# Tuning a nanobody against the endoribonuclease YbeY

The target, YbeY from the Microgenomates group: MLKLFINTESRYPVTRSLISTAIENTLEERKMKGDIEVSVSIVGDRKMRELNKKYRNIDDTTDVLSFPLEDPSDARPFVDAPDNVMRLGDIVVSYPQAIEEATEENKLVDQKINELVEHGLLHLLGYHHD

The starting nanobody (VHH): QVQLQESGGGLVQPGGSLRLSCAASGSDAFIISMGWYRQPPGKQREWVATITVMNYIRYADSVKGRFAISRDNAKNTVYLQMNDLKPEDTAVYYCNARARGSKSWGQGTQVTVSS

Predicted starting complex, target first:
């Protein structure tokens, strides 16, 4: 089961059901099973630039970032939470960048946000786009 | 590698409160999330709470409403405020931090809730 947490502001309207469907479809296509949690944050360019500088050392905004909670190189000996929930991590989308890209591509902003969320989700899962 | 130091454990009566602290130090690793786990006597370690870089906060059902996790942005420190403590909260409490390329654990701090 998917537990989706969305953090946004009133000036950045999104449609939860569309984001949830996009995530569920991507998880289903990748044959992910079980209870899965993911967080989606919709931010402005100032916050995105801050995150991008801090985590990628790039002093510029971007359209999507993802922060995975699982690291395959982790050799930790302790057992994780016993509730058997797969917590994938955070997906962060810039609303201004989504508007700009949607305009350039003649798409609805909701459609572009879903594409960016899917892209961020694939990065959380360890996949790369060609 | 991030180094973690817990503090604030101790002996407290049922209904009491404690505040645990976990200071992260060491290399320049960027921290994606910090959290708390606990290991009760004779039991497996269990998750207690997590706070992510985006301030996404989750609690285990057994502590929801009684415990509060928070983070000091300036000090790379996470806190666990534990209120209305019960004997079943007795455990060694471990801090963890997830950073790019690593997961680190502290040594633990003992919390004992007893009359």
């Amino acid at each position: 089961m998917l537990k989706l947490f969305i953090n946004t502001e009133s000036r950045y309207p999104v449609t939860r059901s569309l984001i949830s469907t996009a995530i569920e479809n991507t998880l289903e296509e990748r044959k992910m099973k079980g209870d899965i949690e993911v967080s989606v944050s919709i931010v402005g360019d100032r916050k995105m630039r801050e995150l991008n500088k801090k985590y990628r050392n790039i002093d510029d905004t971007t359209d999507v970032l993802s922060f995975p909670l699982e690291d395959p190189s982790d050799a930790r000996p302790f057992v994780d939470a016993p509730d058997n929930v797969m917590r994938l991590g955070d997906i962060v989308v810039s609303y201004p960048q989504a508007i700009e890209e949607a305009t350039e591509e003649n798409k609805l902003v909701d459609q572009k946000i879903n594409e960016l969320v899917e892209h961020g989700l694939l990065h959380l899962l360890g996949y790369h786009h060609d | 590698q991030v180094q973690l130091q817990e503090s604030g454990g101790g002996l407290v009566q049922p209904g009491g409160s404690l505040r645990l602290s976990c200071a992260a130090s060491g290399s320049d690793a960027f921290i994606i999330s910090m959290g708390w786990y606990r290991q009760p006597p004779g039991k497996q370690r269990e998750w207690v709470a997590t706070i992510t870089v985006m301030n996404y906060i989750r609690y285990a059902d057994s502590v929801k409403g009684r415990f509060a996790i928070s983070r000091d942005n300036a000090k790379n420190t996470v806190y666990l405020q534990m209120n209305d403590l019960k004997p079943e909260d007795t455990a060694v409490y471990y801090c963890n931090a997830r950073a790019r390329g690593s997961k680190s654990w502290g040594q633990g701090t003992q919390v004992t809730v007893s009359s």

The site on YbeY combines a helical patch around K54 and Y55, strands carrying F5, F67 and the acidic E37 and D90, and a long loop where L69 and F78 sit among several more acidic residues. At the start, the nanobody's first binding loop, CDR1, lies against target Y55 and F67. CDR2 covers the strands, while CDR3 and part of the framework meet the long loop. Residues are numbered sequentially along each chain, not by an antibody scheme.

All structures and outcomes here are computed, and none has been checked by experiment. Each step applies one or more swaps to the parent sequence, the best design so far, and is judged against it.

## Step 1: R100T + G101D

With R100T + G101D in CDR3, the nanobody is predicted to bind more weakly. Its R100 only grazes target Y55, and its G101 has no stable partner. The variant cannot be placed reliably, so its contacts are unknown. Losing a positive charge and adding a negative one may suit this acidic site poorly.

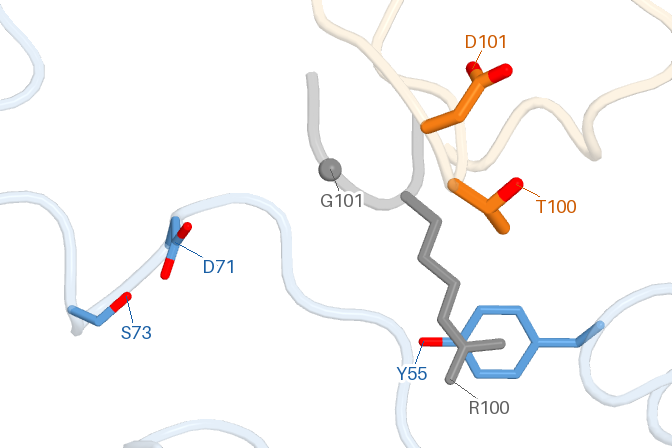
R100T + G101D, with old side chains in gray, new ones in orange, and target Y55, D71 and S73 in blue. Here and below, any dashes link polar atoms that lie close in one sampled model; the text follows the consensus of the predictions, so the two can differ.

## Step 2: S33M + R100Y

Predicted affinity decreases sharply with S33M in CDR1 and R100Y in CDR3. In the parent sequence, S33 brushes target L69 and R100 brushes target Y55. Methionine and tyrosine offer more nonpolar surface, yet no dependable binding arrangement emerges. Either swap could be responsible.

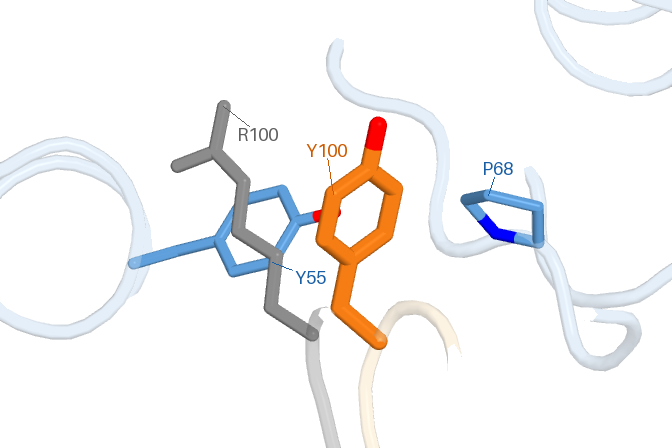
R100Y, shown with target Y55 and P68.

## Step 3: R100D

R100D alone is predicted to weaken binding greatly. The nanobody's position becomes uncertain, which is hard to explain from the arginine's faint contact with target Y55. All three replacements tried here remove a positive charge, so longer-range attraction to the acidic target may matter.

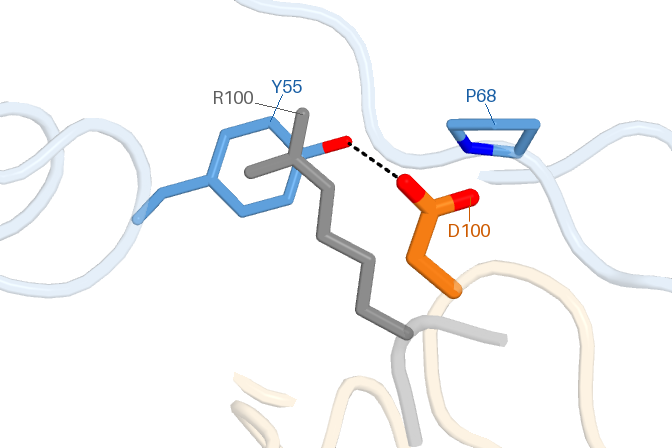
R100D beside target Y55 and P68.

## Step 4: S33D + S102G

The modelled interface deteriorates with S33D + S102G. Binder S33 lies at the edge of target L69, while S102 in CDR3 has no lasting contact. The variant has no trustworthy placement to inspect. A charge beside a leucine could be costly, as could a loop made floppier by glycine.

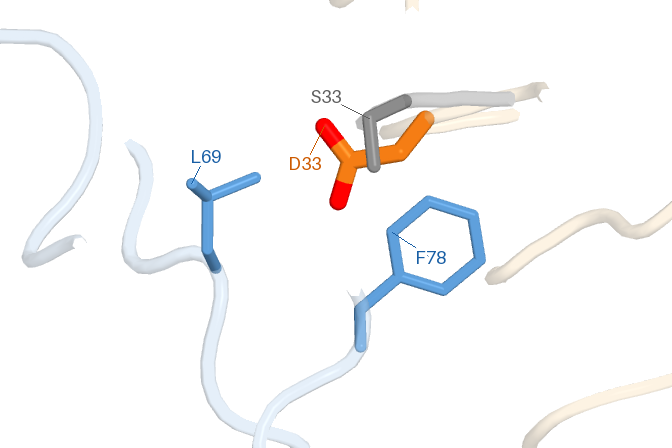
S33D with target L69 and F78.

## Step 5: F30M + S102A

The F30M + S102A variant is predicted to bind far more weakly. Binder F30, in CDR1, normally rests against target K54, Y55 and F67, whereas binder S102 has no regular partner. Losing the aromatic ring is the likelier cause, but the swaps are not separated and the new complex is too uncertain to read.

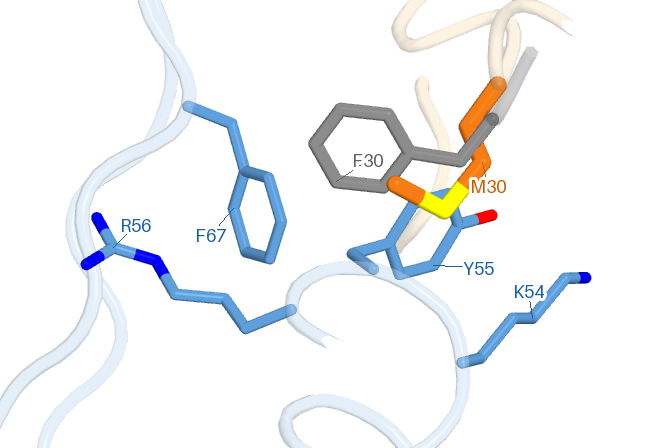
F30M among target K54, Y55, R56 and F67.

## Step 6: T52R + R98K

T52R + R98K is predicted to strengthen binding, and both swaps enter the parent sequence. In CDR2, T52 hydrogen-bonds to target D90. The longer, positively charged arginine forms salt bridges with both target E37 and D90 and leans on L69, though it also approaches the like-charged target R87.

In CDR3, lysine at 98 still touches target L69 but gives up the arginine's hydrogen bond to that backbone and its salt bridge with target E70. The contacts suggest R52 drives the gain, although it is never tested alone.

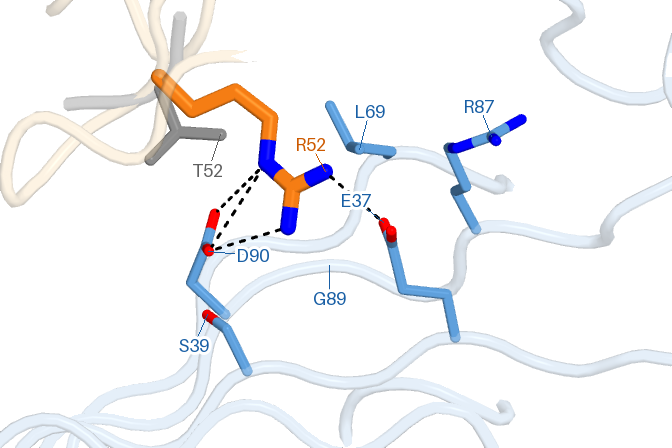
T52R with target E37, S39, L69, R87, G89 and D90.

## Step 7: M34T

Predicted affinity increases with M34T in CDR1, and the swap is carried forward. Neither side chain makes a consistent contact with YbeY, so the effect is probably indirect, perhaps through how the loops sit. Binder M54 exchanges target S41 for L51, F67 and D90, and binder R52 no longer lies close to the positive target R87.

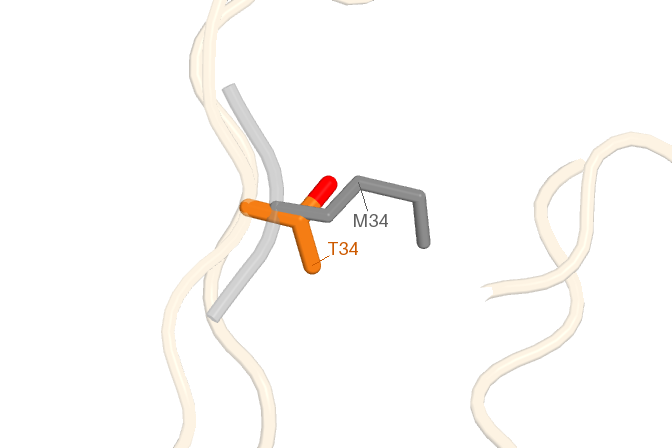
M34T, with no target residue near enough to be drawn.

## Step 8: K98G

K98G is predicted to weaken binding. In the current parent sequence, this CDR3 lysine forms a salt bridge with target D74, and glycine has no side chain to replace it. Binder K103 takes up D74 instead, which apparently does not make up for the lost charge or the added flexibility.

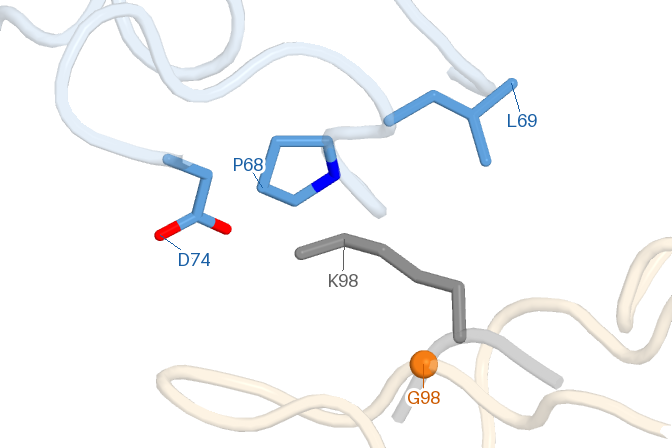
K98G near target P68, L69 and D74.

## Step 9: D28T + R58S

With D28T + R58S, the modelled interface deteriorates badly. Position 28 in CDR1 has no firm target contact before or after. R58 in CDR2 pairs with target D80 and lies against target R87, and the short serine does neither. Binder F30 also loses target K54 and F67. The missing arginine is the more plausible cause, though D28T may contribute.

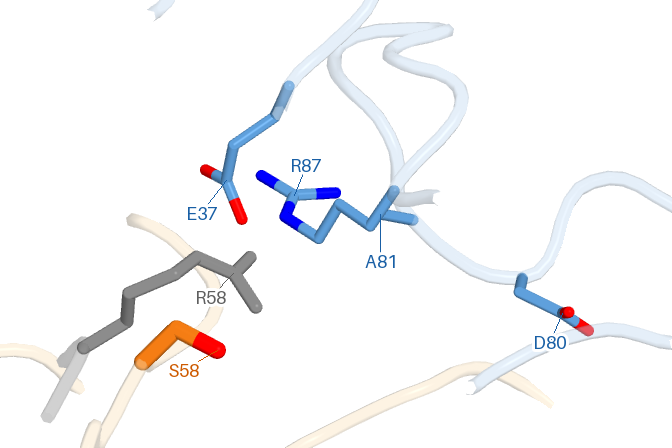
R58S with target E37, D80, A81 and R87.

## Step 10: I32P

The nanobody carrying I32P in CDR1 is predicted to bind more weakly. Isoleucine sits against target Y55 and F67, whereas proline meets F67 and L69. The whole nanobody shifts, and its F30 loses target K54. Proline restricts the backbone, which may bend the loop away from its earlier fit.

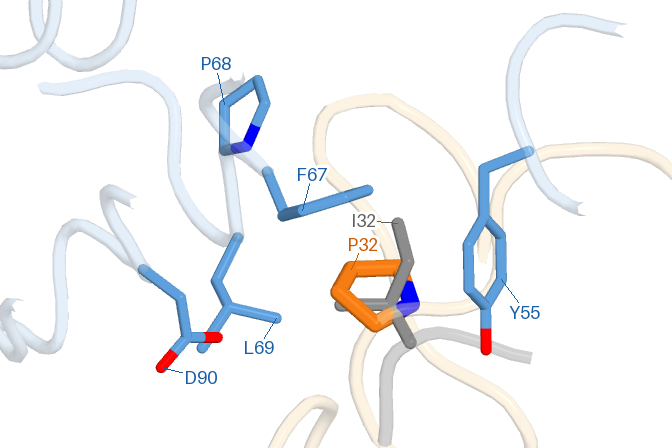
I32P with target Y55, F67, P68, L69 and D90.

## Step 11: T50R + K103D

Predicted affinity decreases with T50R + K103D. T50 in CDR2 skims target D80, and K103 in CDR3 sits near the like-charged target R76. On paper, each swap offers a complementary charge, but neither new side chain finds a stable partner. Proximity to an opposite charge does not guarantee a salt bridge.

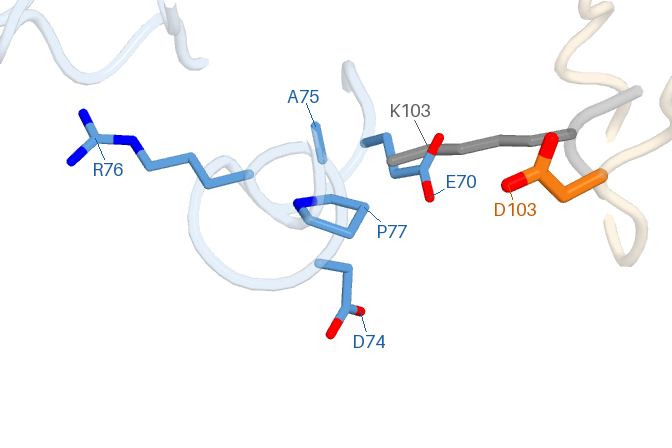
K103D with target E70, D74, A75, R76 and P77.

## Step 12: F30I + I32M

The CDR1 pair F30I + I32M is predicted to weaken binding. Isoleucine at 30 keeps target Y55 and F67 but misses K54. Methionine at 32 keeps target F67 and trades Y55 for P68. Both positions stay hydrophobic, which suggests that this patch is also sensitive to side-chain shape.

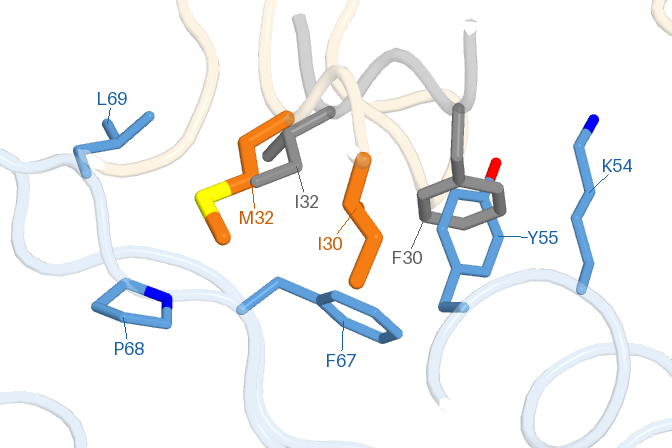
F30I + I32M against target K54, Y55, F67, P68 and L69.

## Step 13: T50K

With T50K, predicted affinity decreases steeply. Lysine turns the threonine's marginal contact with target D80 into a salt bridge. Binder N96 and K103 also gain contact with target F78, while binder R45 loses it. These contacts do not explain the drop. Together with step 11, the result hints that long, charged side chains fit poorly here.

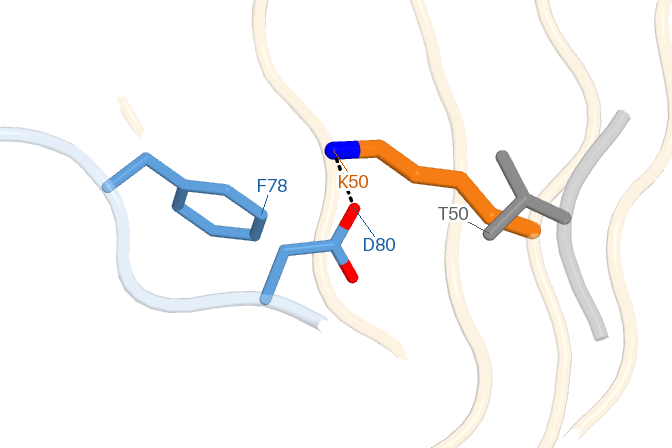
T50K beside target F78 and D80.

## Step 14: S33A + Y56R

The modelled interface improves with S33A + Y56R, and both swaps join the parent sequence. Where serine only grazes target L69, alanine meets target F78, placing a small nonpolar group against the ring. In CDR2, arginine at 56 keeps the tyrosine's contact with target F5 but loses the hydrogen bond to target E37.

Elsewhere, binder Y37 now hydrogen-bonds to the backbone of target F78, binder W47 reaches target V79, and binder R58 pairs with target D83. A better seat on the long loop may explain the gain, but neither swap can be credited alone.

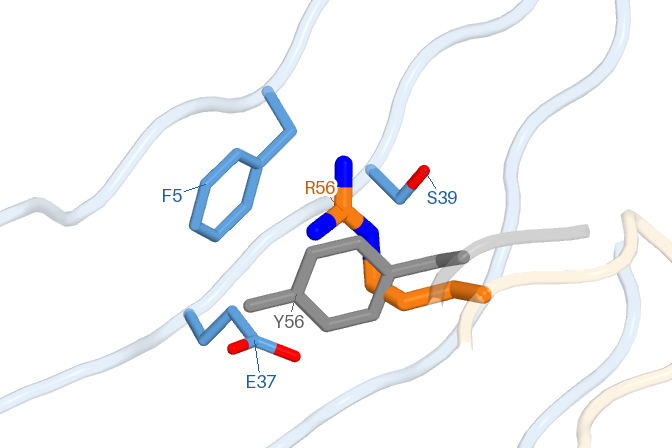
Y56R with target F5, E37 and S39.

## Step 15: F30L + K98R

F30L + K98R gives a nanobody predicted to bind more weakly. Arginine at 98 retains the lysine's contact with target F78 and adds a hydrogen bond to the backbone of target L69. Leucine at 30 holds only target Y55, losing K54 and F67. As in steps 5 and 12, removing the ring is a likely cost, though again it is not isolated.

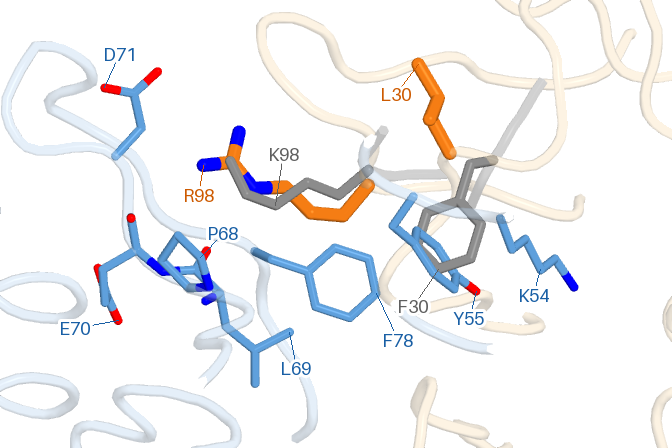
F30L + K98R with target residues including K54, Y55, L69 and F78.

## Step 16: I32Y

Predicted affinity is essentially unchanged by I32Y, so the parent sequence keeps isoleucine. Tyrosine touches the same target residues, Y55, F67 and P68, and adds a hydrogen bond to the P68 backbone. Meanwhile, binder M54 gains target V43 but loses D90 and V92, so gains and losses may cancel.

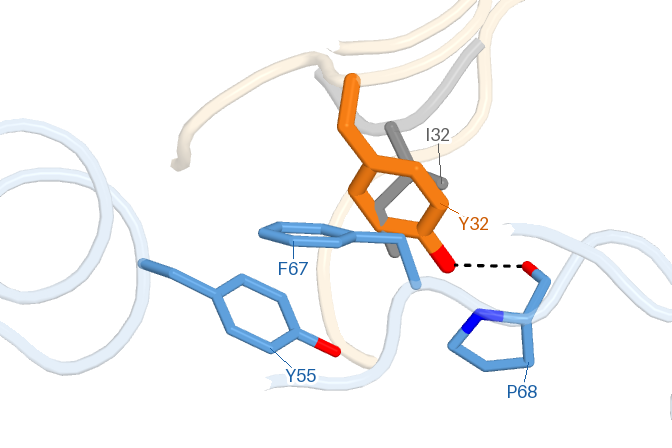
I32Y against target Y55, F67 and P68.

## Step 17: I32P + G35T

I32P + G35T, both in CDR1, is predicted to weaken binding severely. Proline keeps target F67 but loses Y55 and P68. Threonine at 35 presses on target F78, which glycine scarcely reaches. Proline alone is unfavorable in step 10, and the larger drop here could reflect G35T or the changed parent sequence.

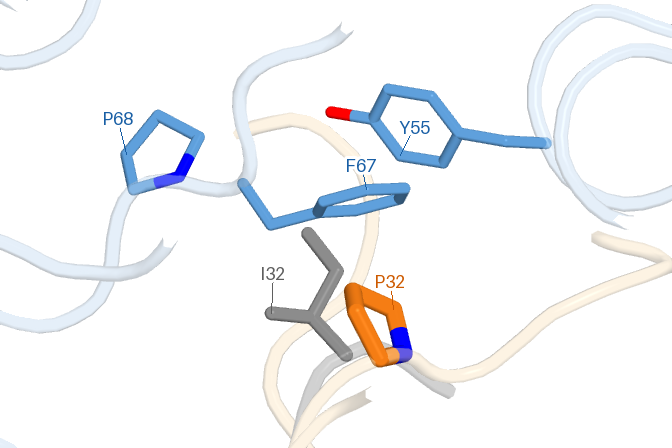
I32P beside target Y55, F67 and P68.

## Step 18: A33P

With A33P, the nanobody is predicted to bind much more weakly. Alanine rests on target F78, but the proline variant cannot be positioned with confidence. Proline removes a backbone hydrogen-bond donor and limits backbone angles, so it may distort CDR1.

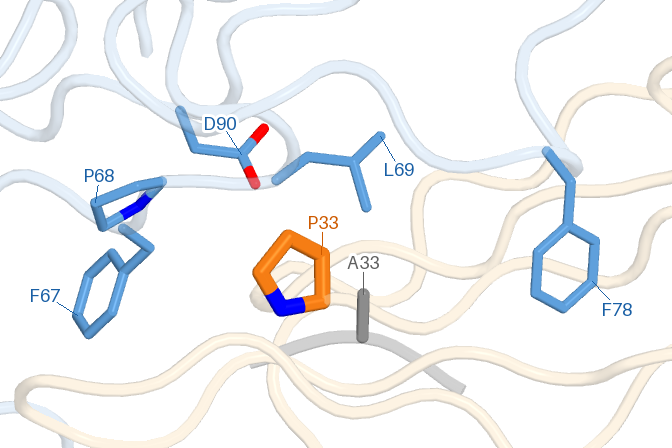
A33P with target F67, P68, L69, F78 and D90.

## The final design

The best design is the one from step 14: QVQLQESGGGLVQPGGSLRLSCAASGSDAFIIATGWYRQPPGKQREWVATIRVMNRIRYADSVKGRFAISRDNAKNTVYLQMNDLKPEDTAVYYCNAKARGSKSWGQGTQVTVSS

It carries S33A + M34T + T52R + Y56R + R98K. It is predicted to bind far more tightly than the starting nanobody, and its interface is modelled with confidence.

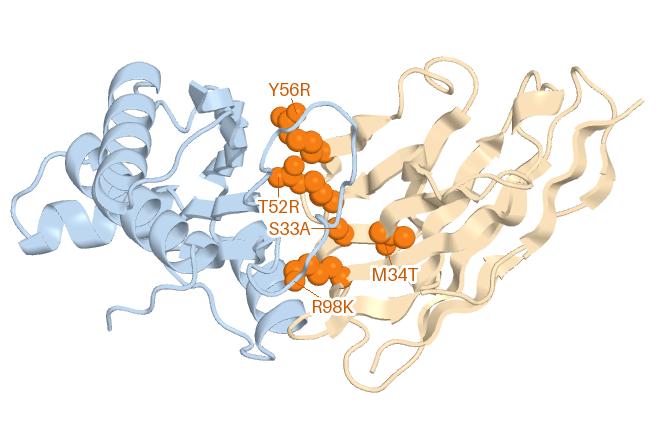
The final complex, with YbeY in pale blue, the nanobody in pale orange, and side chains that differ from the start as orange spheres.

## What YbeY wants from a binder

Against target Y55 and F67, the predictions favor well-shaped hydrophobic side chains: phenylalanine at binder position 30, and isoleucine or tyrosine at 32. Binder V53 extends this cover on target F67, and binder M54 reaches target L51, D90 and V92. Beside target F78, the favored design keeps binder positions 33, 35 and 50 small. Threonine at 34 appears to help indirectly.

The predictions also favor positive charge where it can reach the target's acidic groups. Binder R52 spans target E37 and D90, binder R58 pairs with target D83, and binder K103 pairs with target D74. Single swaps support keeping K98 and R100 in CDR3, which end up against target F78 and Y55 respectively. The case for binder F30, R52 and R58 is less direct, since each changes only alongside another swap.

The predictions argue against proline at binder positions 32 and 33, stripping positive charge from CDR3, and giving up the ring at 30. They also disfavor a long basic side chain at 50, even one that forms a salt bridge.